Biochemist: The site is a mostly helical surface on a tetratricopeptide repeat protein from Glaesserella parasuis, where valines, alanines and tyrosines lie among charged and polar groups. How does a nanobody cover the greasy parts while accommodating their polar neighbours?

Target: QDYHQAVKWYQKAAEQGRAEAQYNLGLMYDNGQGVNQDYHQAAKWYQKAAEQGHAKAQVNLGVMYDKGQGVNQDYHQAVKWYQKAAEQG

Starting nanobody: QVQLQESGGGLVQAGGSLRLSCAASGYTSGIIYVGWYRQAPGKEREFVAAIDSRGGTNYADSVKGRFTISRDNAKNTVYLQMNSLKPEDTAVYYCAALGTGGGYHFYWGQGTQVTVSS

In silico complex, binder last:
Amino acid sequence: QDYHQAVKWYQKAAEQGRAEAQYNLGLMYDNGQGVNQDYHQAAKWYQKAAEQGHAKAQVNLGVMYDKGQGVNQDYHQAVKWYQKAAEQG
Amino acid sequence: QVQLQESGGGLVQAGGSLRLSCAASGYTSGIIYVGWYRQAPGKEREFVAAIDSRGGTNYADSVKGRFTISRDNAKNTVYLQMNSLKPEDTAVYYCAALGTGGGYHFYWGQGTQVTVSS
């Protein structure tokens, strides 16, 4: 797979507000795939998707708050994001 | 896979107490969130209380000060202590767990009935 090319396509779609692309771009920053790993960027893009109701992004954002990755650690925020994801399922 | 079993429901008079249990079995090391939800007949399911793996908690406003969620690490069990029960608390109570093994997935128990008589 060409992760660098995938990041370019997700970046374009994410900037257009596509929640699935925002989630995938967050994953690529989270994992350092096609870009250097950057938890701040990962949390930023997960946040945008999570605010649009993307359940997987809500879970991943909650995990970032639990661990203080790319955001200040905040267990209350973590629980709230997990709760939102659970309400969709 | 995770299986959840609720217990501790029953009939209790208003002002009384019950403790619900949510026992997890299977791949329990990946559980990072357990929440209690309830559903009264003819109503939508609503959030009650939740606890994460680090001990963070959240409560619905309607139960704050009366209900306490807690976890027993040794038994893979989450408890909901329900004090000062009101007839409005009558519902089927469900636990839900978030597991992260191989991605994320929510698991739901079958529910336990709580009936509060006046």
């Amino acid at each position: 797979q060409d992760y660098h090319q995938a990041v370019k396509w997700y970046q374009k779609a994410a900037e257009q507000g596509r929640a699935e692309a925002q989630y995938n771009l967050g994953l690529m920053y989270d994992n350092g795939q096609g870009v250097n790993q950057d938890y701040h960027q990962a949390a930023k893009w997960y946040q945008k998707a999570a605010e649009q109701g993307h359940a997987k992004a809500q879970v991943n954002l909650g995990v970032m708050y639990d661990k203080g990755q790319g955001v200040n650690q905040d267990y209350h925020q973590a629980v709230k994001w997990y709760q939102k994801a659970a309400e969709q399922g | 896979q995770v299986q959840l079993q609720e217990s501790g429901g029953g009939l209790v008079q208003a002002g009384g107490s019950l403790r619900l249990s949510c026992a997890a079995s299977g791949y329990t090391s990946g559980i990072i969130y357990v929440g209690w939800y309830r559903q009264a007949p003819g109503k939508e399911r609503e959030f009650v209380a939740a606890i994460d793996s680090r001990g963070g908690t959240n409560y619905a406003d309607s139960v704050k000060g009366r209900f306490t969620i807690s976890r027993d690490n040794a038994k893979n069990t989450v408890y909901l202590q329900m004090n000062s029960l009101k007839p409005e608390d009558t519902a089927v109570y469900y636990c839900a767990a978030l597991g992260t093994g191989g991605g994320y997935h929510f698991y739901w128990g079958q529910g336990t009935q709580v009936t509060v008589s006046s």

Structural biologist: We can compare changes step by step against the reference, the best design so far. All structures and outcomes here are computed, and none is measured. Numbering runs sequentially along each chain, without an antibody scheme. Changes are always in the binder, and the residues they touch are the target's.

Biochemist: Start with Y33F+Y104D. Y33 in CDR1 lies against target Y82 and Q83, and Y104 in CDR3 against V59. Is the predicted effect enhancing, neutral or detrimental?

Structural biologist: Neutral, so we keep the starting design. F33 retains those contacts, suggesting the hydroxyl is dispensable, while D104 shifts to target K56. Binder Y37 gains contacts with Q83, A86 and E87, but binder D52 leaves Y82.

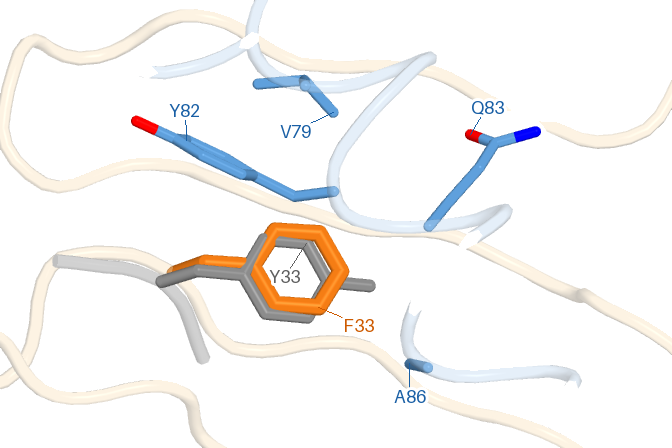
Y33F beside target V79, Y82, Q83 and A86, with the old side chain gray, the new one orange and target residues blue. Throughout, dashed lines are the polar contacts of just the one model drawn; the text counts only contacts that most of the models share.

Biochemist: A50 in CDR2 only grazes target V79. Would A50V hurt the grip?

Structural biologist: Yes, it is predicted to weaken binding. No reliable pose emerges; perhaps a branched side chain lacks room there.

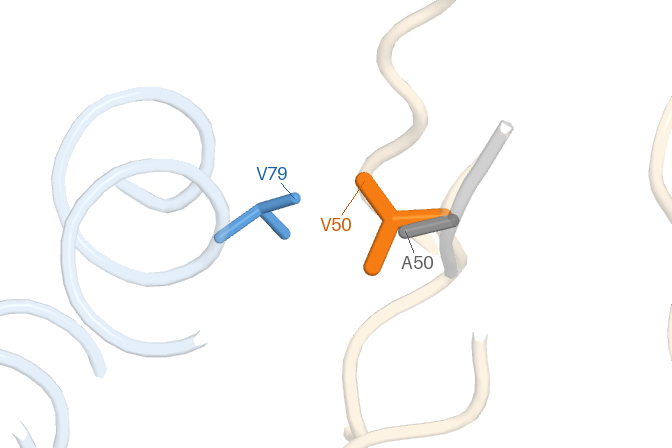
A50V laid onto the earlier design's pose, near target V79.

Biochemist: In CDR2, R54 rests on target Y75, while G56 brushes Y75 and V79. True or false: R54G+G56A binds about as well as the reference?

Structural biologist: False; it is predicted to bind better and becomes the reference. G54 has no lasting contact, but A56 meets Y75 and H76. Binder Y33 reaches V79, and framework Y37 touches A86 and hydrogen-bonds to the Q83 backbone. Losing the arginine or adding the methyl could help the loop settle.

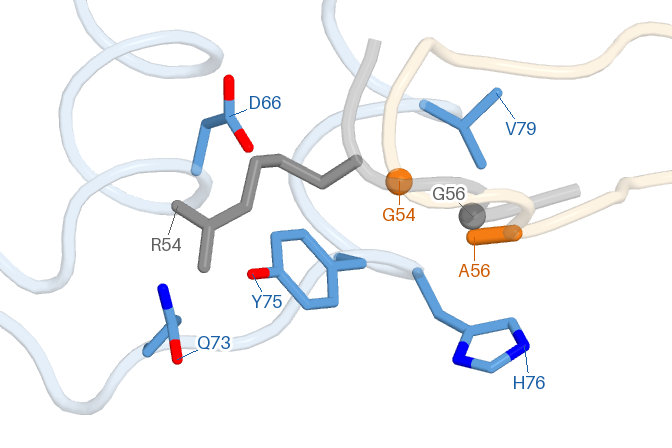
R54G+G56A with target D66, Q73, Y75, H76 and V79.

Biochemist: N58 in CDR2 touches target K80 and hydrogen-bonds to Q83; F106 in CDR3 covers V59, A85 and A86. How would N58G+F106R affect engagement?

Structural biologist: Predicted engagement weakens sharply, leaving no dependable pose. Removing a hydrogen-bonding amide and putting charge on a nonpolar patch could both be costly.

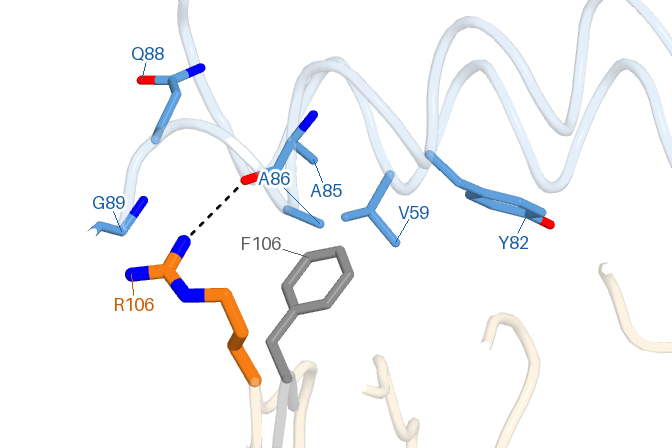
F106R with target V59, Y82, A85, A86, Q88 and G89.

Biochemist: S53 in CDR2 skims target D66, and A56 sits against Y75 and H76. What would S53L+A56Y do to the interaction?

Structural biologist: It would weaken it greatly in the model. L53 finds no stable partner, and Y56 keeps only Y75. Binder Y33 loses V79, and Y37 loses E87 and its hydrogen bond. The extra bulk may unseat the loop.

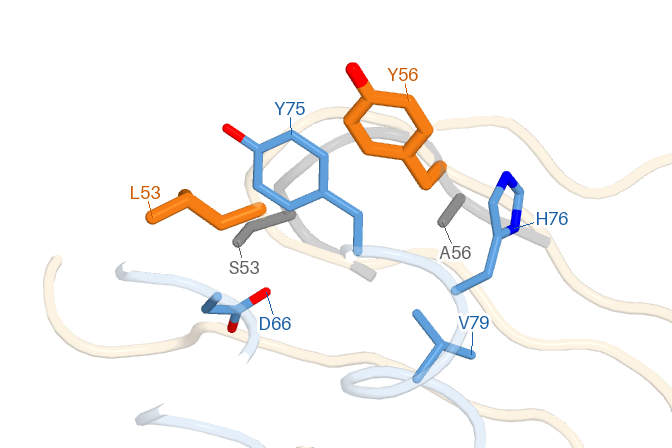
S53L+A56Y with target D66, Y75, H76 and V79.

Biochemist: Y33 now spans target V79, Y82 and Q83, with A50 at the edge of V79. Does Y33R+A50V reduce the hold?

Structural biologist: Yes, the predicted hold is reduced. The binder docks differently, with V50 on Y75 and R33 forming a salt bridge and backbone hydrogen bond with D66. These apparently cannot replace the original arrangement.

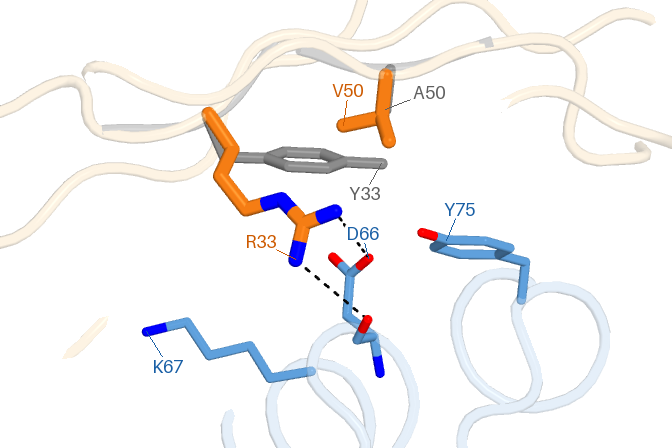
Y33R+A50V near target D66, K67 and Y75, with the old binder laid onto the new pose.

Biochemist: T100 in CDR3 has no persistent target contact. How would you classify T100S?

Structural biologist: As enhancing, by prediction, so it joins the reference. S100 makes no persistent contact either, although binder D52 gains a hydrogen bond to the V79 backbone. The contacts don't explain how serine brings this about.

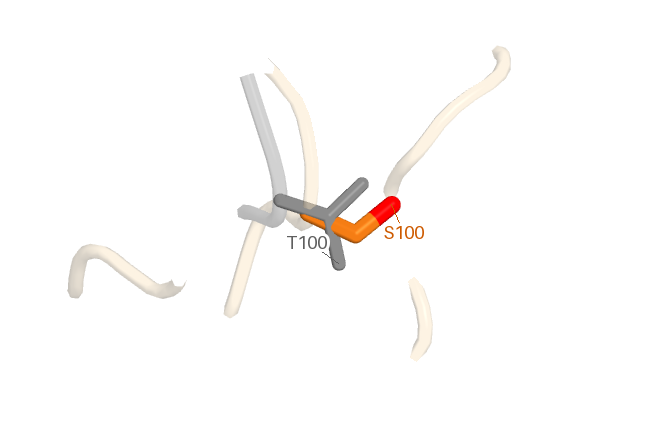
T100S, with no target residue close enough to draw.

Biochemist: Besides that bond, D52 in CDR2 presses against target V79 and Y82, both also touched by Y33. Would Y33F+D52G hurt the grip?

Structural biologist: No, it is predicted to improve it, and both changes carry forward. F33 keeps V79, Y82 and Q83. G52 hardly reaches V79, but binder S53 now hydrogen-bonds to D66 and touches Y75. Removing a carboxylate that started out near acidic D66 plausibly helps, though this step doesn't separate the changes.

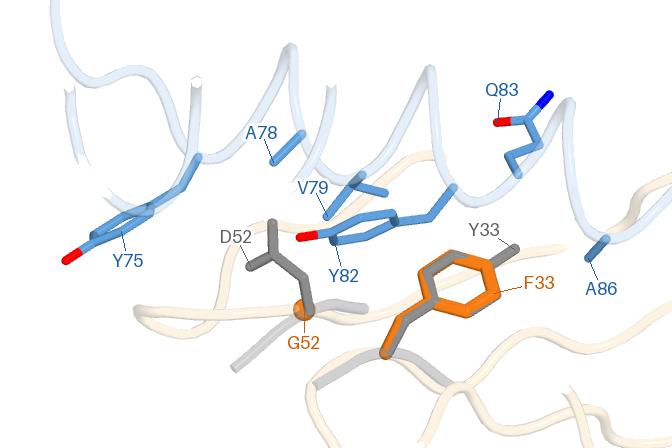
Y33F+D52G with target Y75, A78, V79, Y82, Q83 and A86.

Biochemist: Take G52S+F106L, with G52 grazing target V79 and F106 covering V59, A85 and A86. My claim is that it binds about as well as the reference. True?

Structural biologist: False; predicted binding is far worse. S52 gains packing against V79 and Y82, but L106 touches only A86 and G89. Binder S53 and Y37 lose their hydrogen bonds. Either change might disturb the seating.

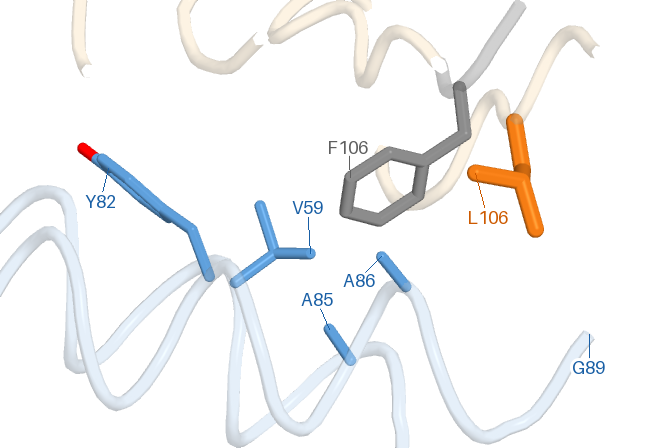
F106L with target V59, Y82, A85, A86 and G89.

Biochemist: S53 bonds to target D66 and touches Y75, while T57, also in CDR2, brushes H76. How would S53Y+T57H alter engagement?

Structural biologist: It weakens the modelled engagement. Y53 lies against D66 and Y75 without the hydrogen bond, H57 only skims H76 and V79, and binder F33 loses V79. Serine's short reach may suit D66 better.

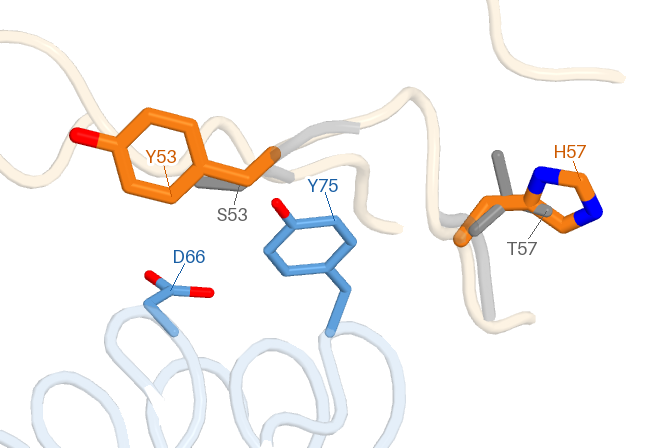
S53Y+T57H with target D66 and Y75.

Biochemist: I51 in CDR2 makes glancing contact with target V79, and Y104 now covers V59 and V63. How would I51K+Y104S affect the interaction?

Structural biologist: The prediction is a much weaker interaction. K51 stays marginal, S104 keeps only V59, and the binder's S53 bond to D66 disappears. Serine probably covers too little, and lysine may disrupt a normally inward-facing position.

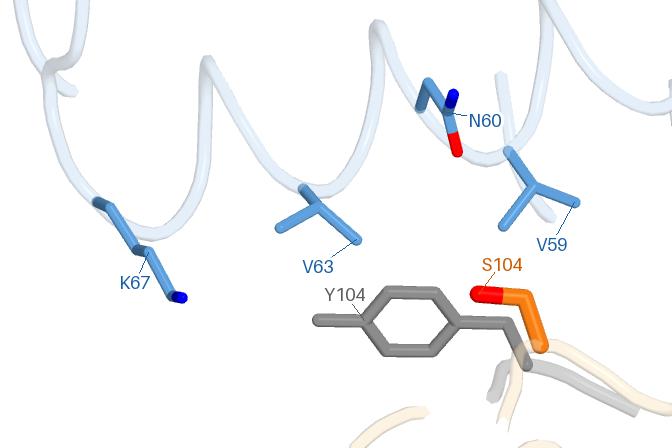
Y104S with target V59, N60, V63 and K67.

Biochemist: Does F106S alone, at the ring lying over target V59, A85 and A86, reduce the hold?

Structural biologist: Yes, the computed hold is greatly reduced. S106 touches only G89, and binder Y37 trades its Q83 backbone bond for one to E87. Binder F33 and L98 reach A86, but evidently cannot substitute for the ring.

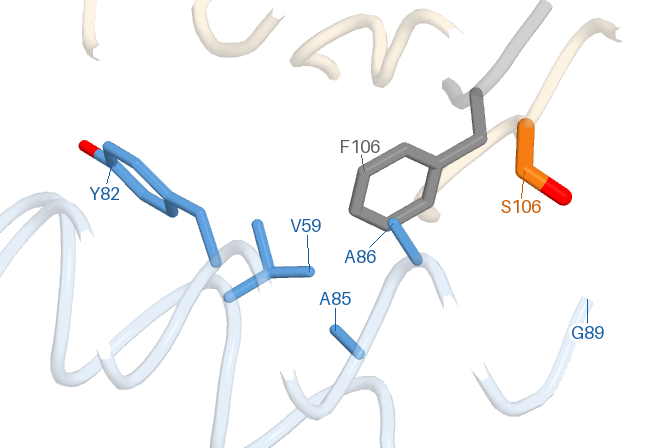
F106S with target V59, Y82, A85, A86 and G89.

Biochemist: And F106L by itself, at that same nonpolar patch: enhancing, neutral or detrimental?

Structural biologist: Strongly detrimental in the prediction. L106 touches A86 and G89 but loses V59 and A85, and binder Y37 again loses its Q83 bond. Hydrophobicity alone seems insufficient; the patch probably needs phenylalanine's broad, flat face. This change could account for the G52S+F106L result by itself.

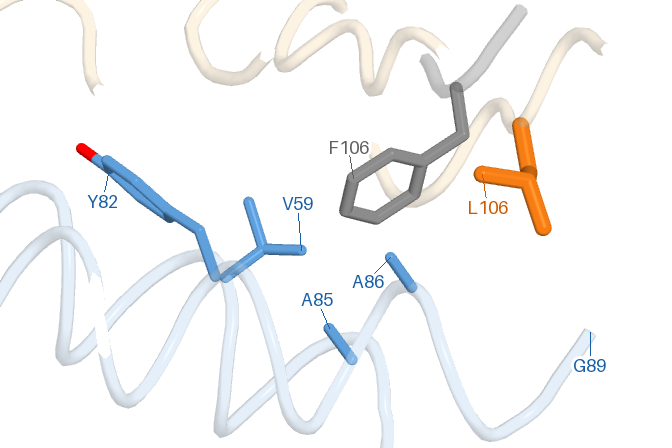
F106L alone, with target V59, Y82, A85, A86 and G89.

Biochemist: F33 spans target V79, Y82 and Q83, and S53 engages D66 and Y75. Would F33V+S53R hurt the grip?

Structural biologist: Yes, predicted binding is much weaker. V33 reaches only Y82, and R53 touches D66 and Y75 with no salt bridge or hydrogen bond. Lost ring coverage and the lost serine bond may both contribute.

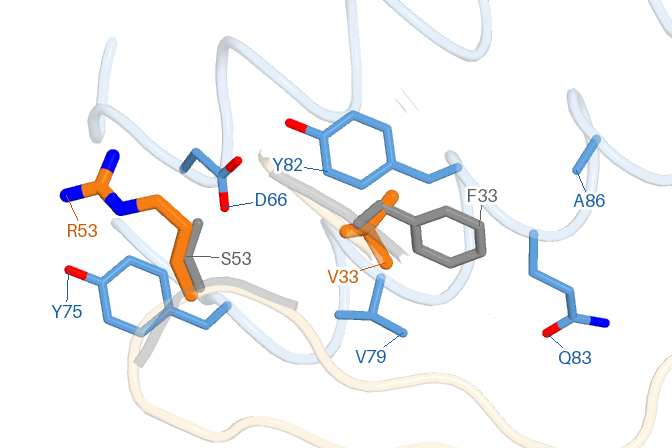
F33V+S53R with target D66, Y75, V79, Y82, Q83 and A86.

Biochemist: F33I+G52R replaces that same ring and the glycine beside target V79. True or false: it roughly matches the reference?

Structural biologist: False; it is predicted to bind far worse, with no trustworthy pose. Isoleucine may cover too little, or arginine may crowd V79.

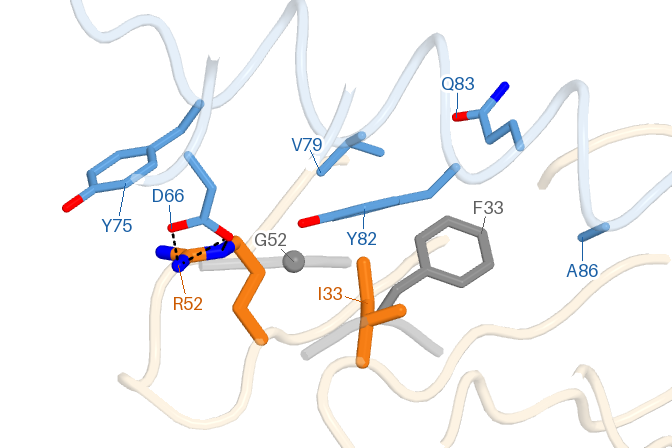
F33I+G52R with target D66, Y75, V79, Y82, Q83 and A86.

Biochemist: How would F33I+I51V affect engagement, given F33's contacts with target V79, Y82 and Q83 and I51's faint one with V79?

Structural biologist: Modelled engagement drops steeply, again without a credible pose. I51V is conservative, so suspicion falls on F33I, though it is not isolated.

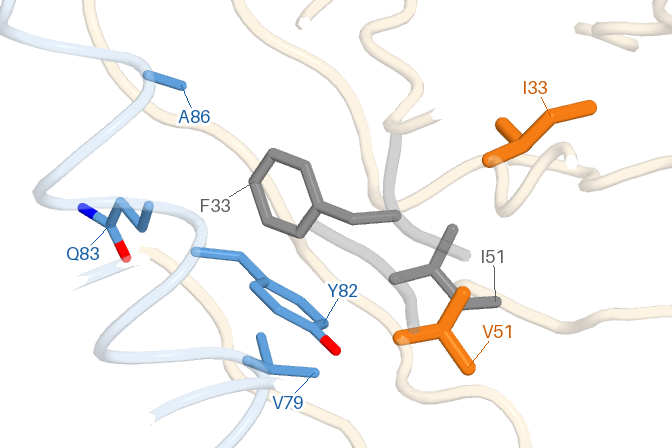
F33I+I51V with target V79, Y82, Q83 and A86.

Biochemist: A50 borders target V79, and Y104 covers V59 and V63. What would A50M+Y104Q do to the interaction?

Structural biologist: It is expected to weaken it severely, and no pose is convincing. Methionine may crowd position 50, as valine might, while glutamine offers the target's valines less nonpolar surface.

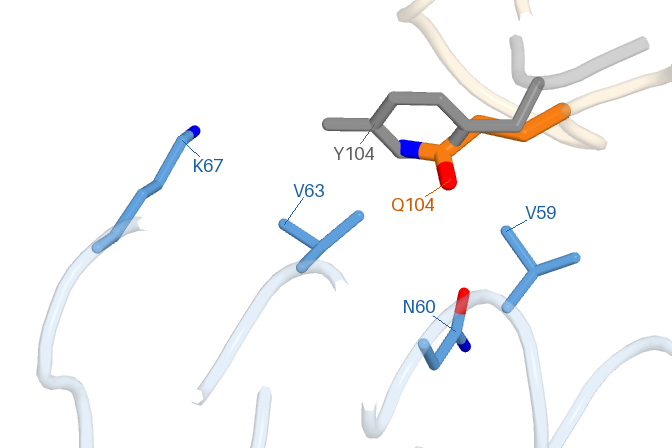
Y104Q with target V59, N60, V63 and K67.

Biochemist: With G52 just reaching target V79 and Y104 over those valines, does G52V+Y104D reduce the hold?

Structural biologist: Yes, the predicted hold is far weaker. V52 meets V79 and Y82, D104 turns to K56, and binder S53 loses D66 and Y75. Y104D was tolerated alongside Y33F in the starting design, so V52 may be displacing the loop, or the tyrosine may matter more now.

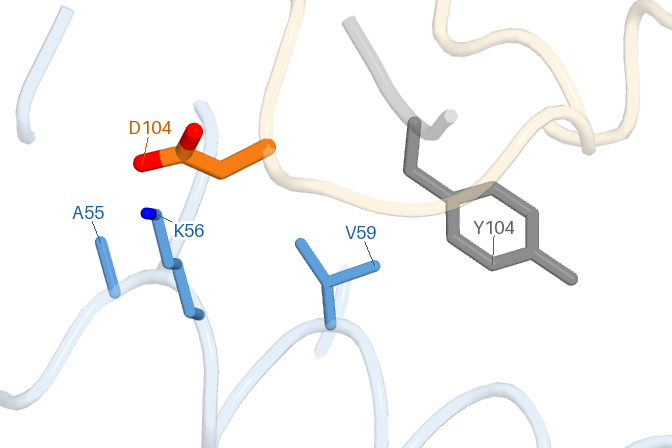
Y104D near target A55, K56 and V59, with the old binder laid onto the new pose.

Biochemist: Classify F33N alone, at the ring against target V79, Y82 and Q83.

Structural biologist: Detrimental, as predicted binding falls. N33 retains only Y82, and binder Y37 loses its Q83 backbone bond. A small amide probably cannot span the surface that either aromatic ring covers.

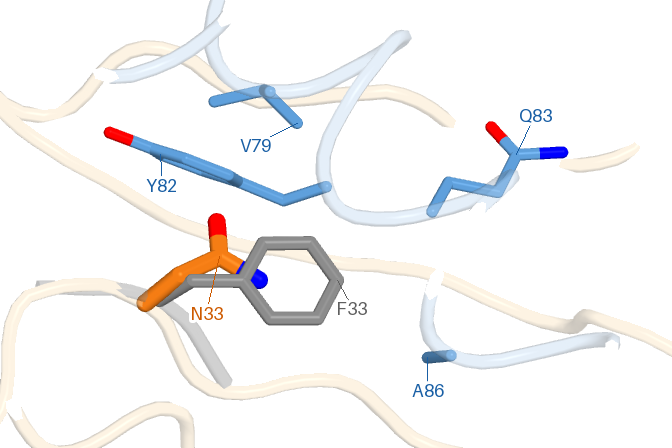
F33N with target V79, Y82, Q83 and A86.

Biochemist: Which design comes out best overall?

Structural biologist: The one carrying Y33F+D52G+R54G+G56A+T100S. It has a confidently modelled interface and is predicted to bind far better than the start.

Final nanobody: QVQLQESGGGLVQAGGSLRLSCAASGYTSGIIFVGWYRQAPGKEREFVAAIGSGGATNYADSVKGRFTISRDNAKNTVYLQMNSLKPEDTAVYYCAALGSGGGYHFYWGQGTQVTVSS

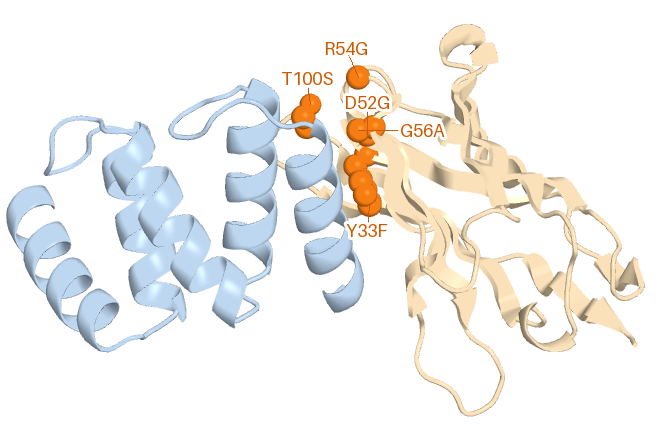
The whole final complex, target pale blue and binder pale orange, with side chains that differ from the start as orange spheres.

Biochemist: So what does this target want from a binder?

Structural biologist: The predictions favor aromatic rings at binder position 33, over target V79, Y82 and Q83, and at 106, over V59, A85 and A86. Single changes support both. Binder I32, L98, Y104 and W108 extend the nonpolar cover, although the case for tyrosine at 104 is less clean. Binder Y37 and N58 supply hydrogen bonds to target Q83, and S53 to D66.

In CDR2, the predictions favor small residues: alanine at 50 and 56, glycine at 52 and 54, and serine at 53, mostly on evidence from paired changes. Serine is also preferred at 100, for unclear reasons. They argue against adding bulk to CDR2 near target Y75 and V79, and against replacing the rings at 33 and 106 with aliphatic, polar or charged side chains.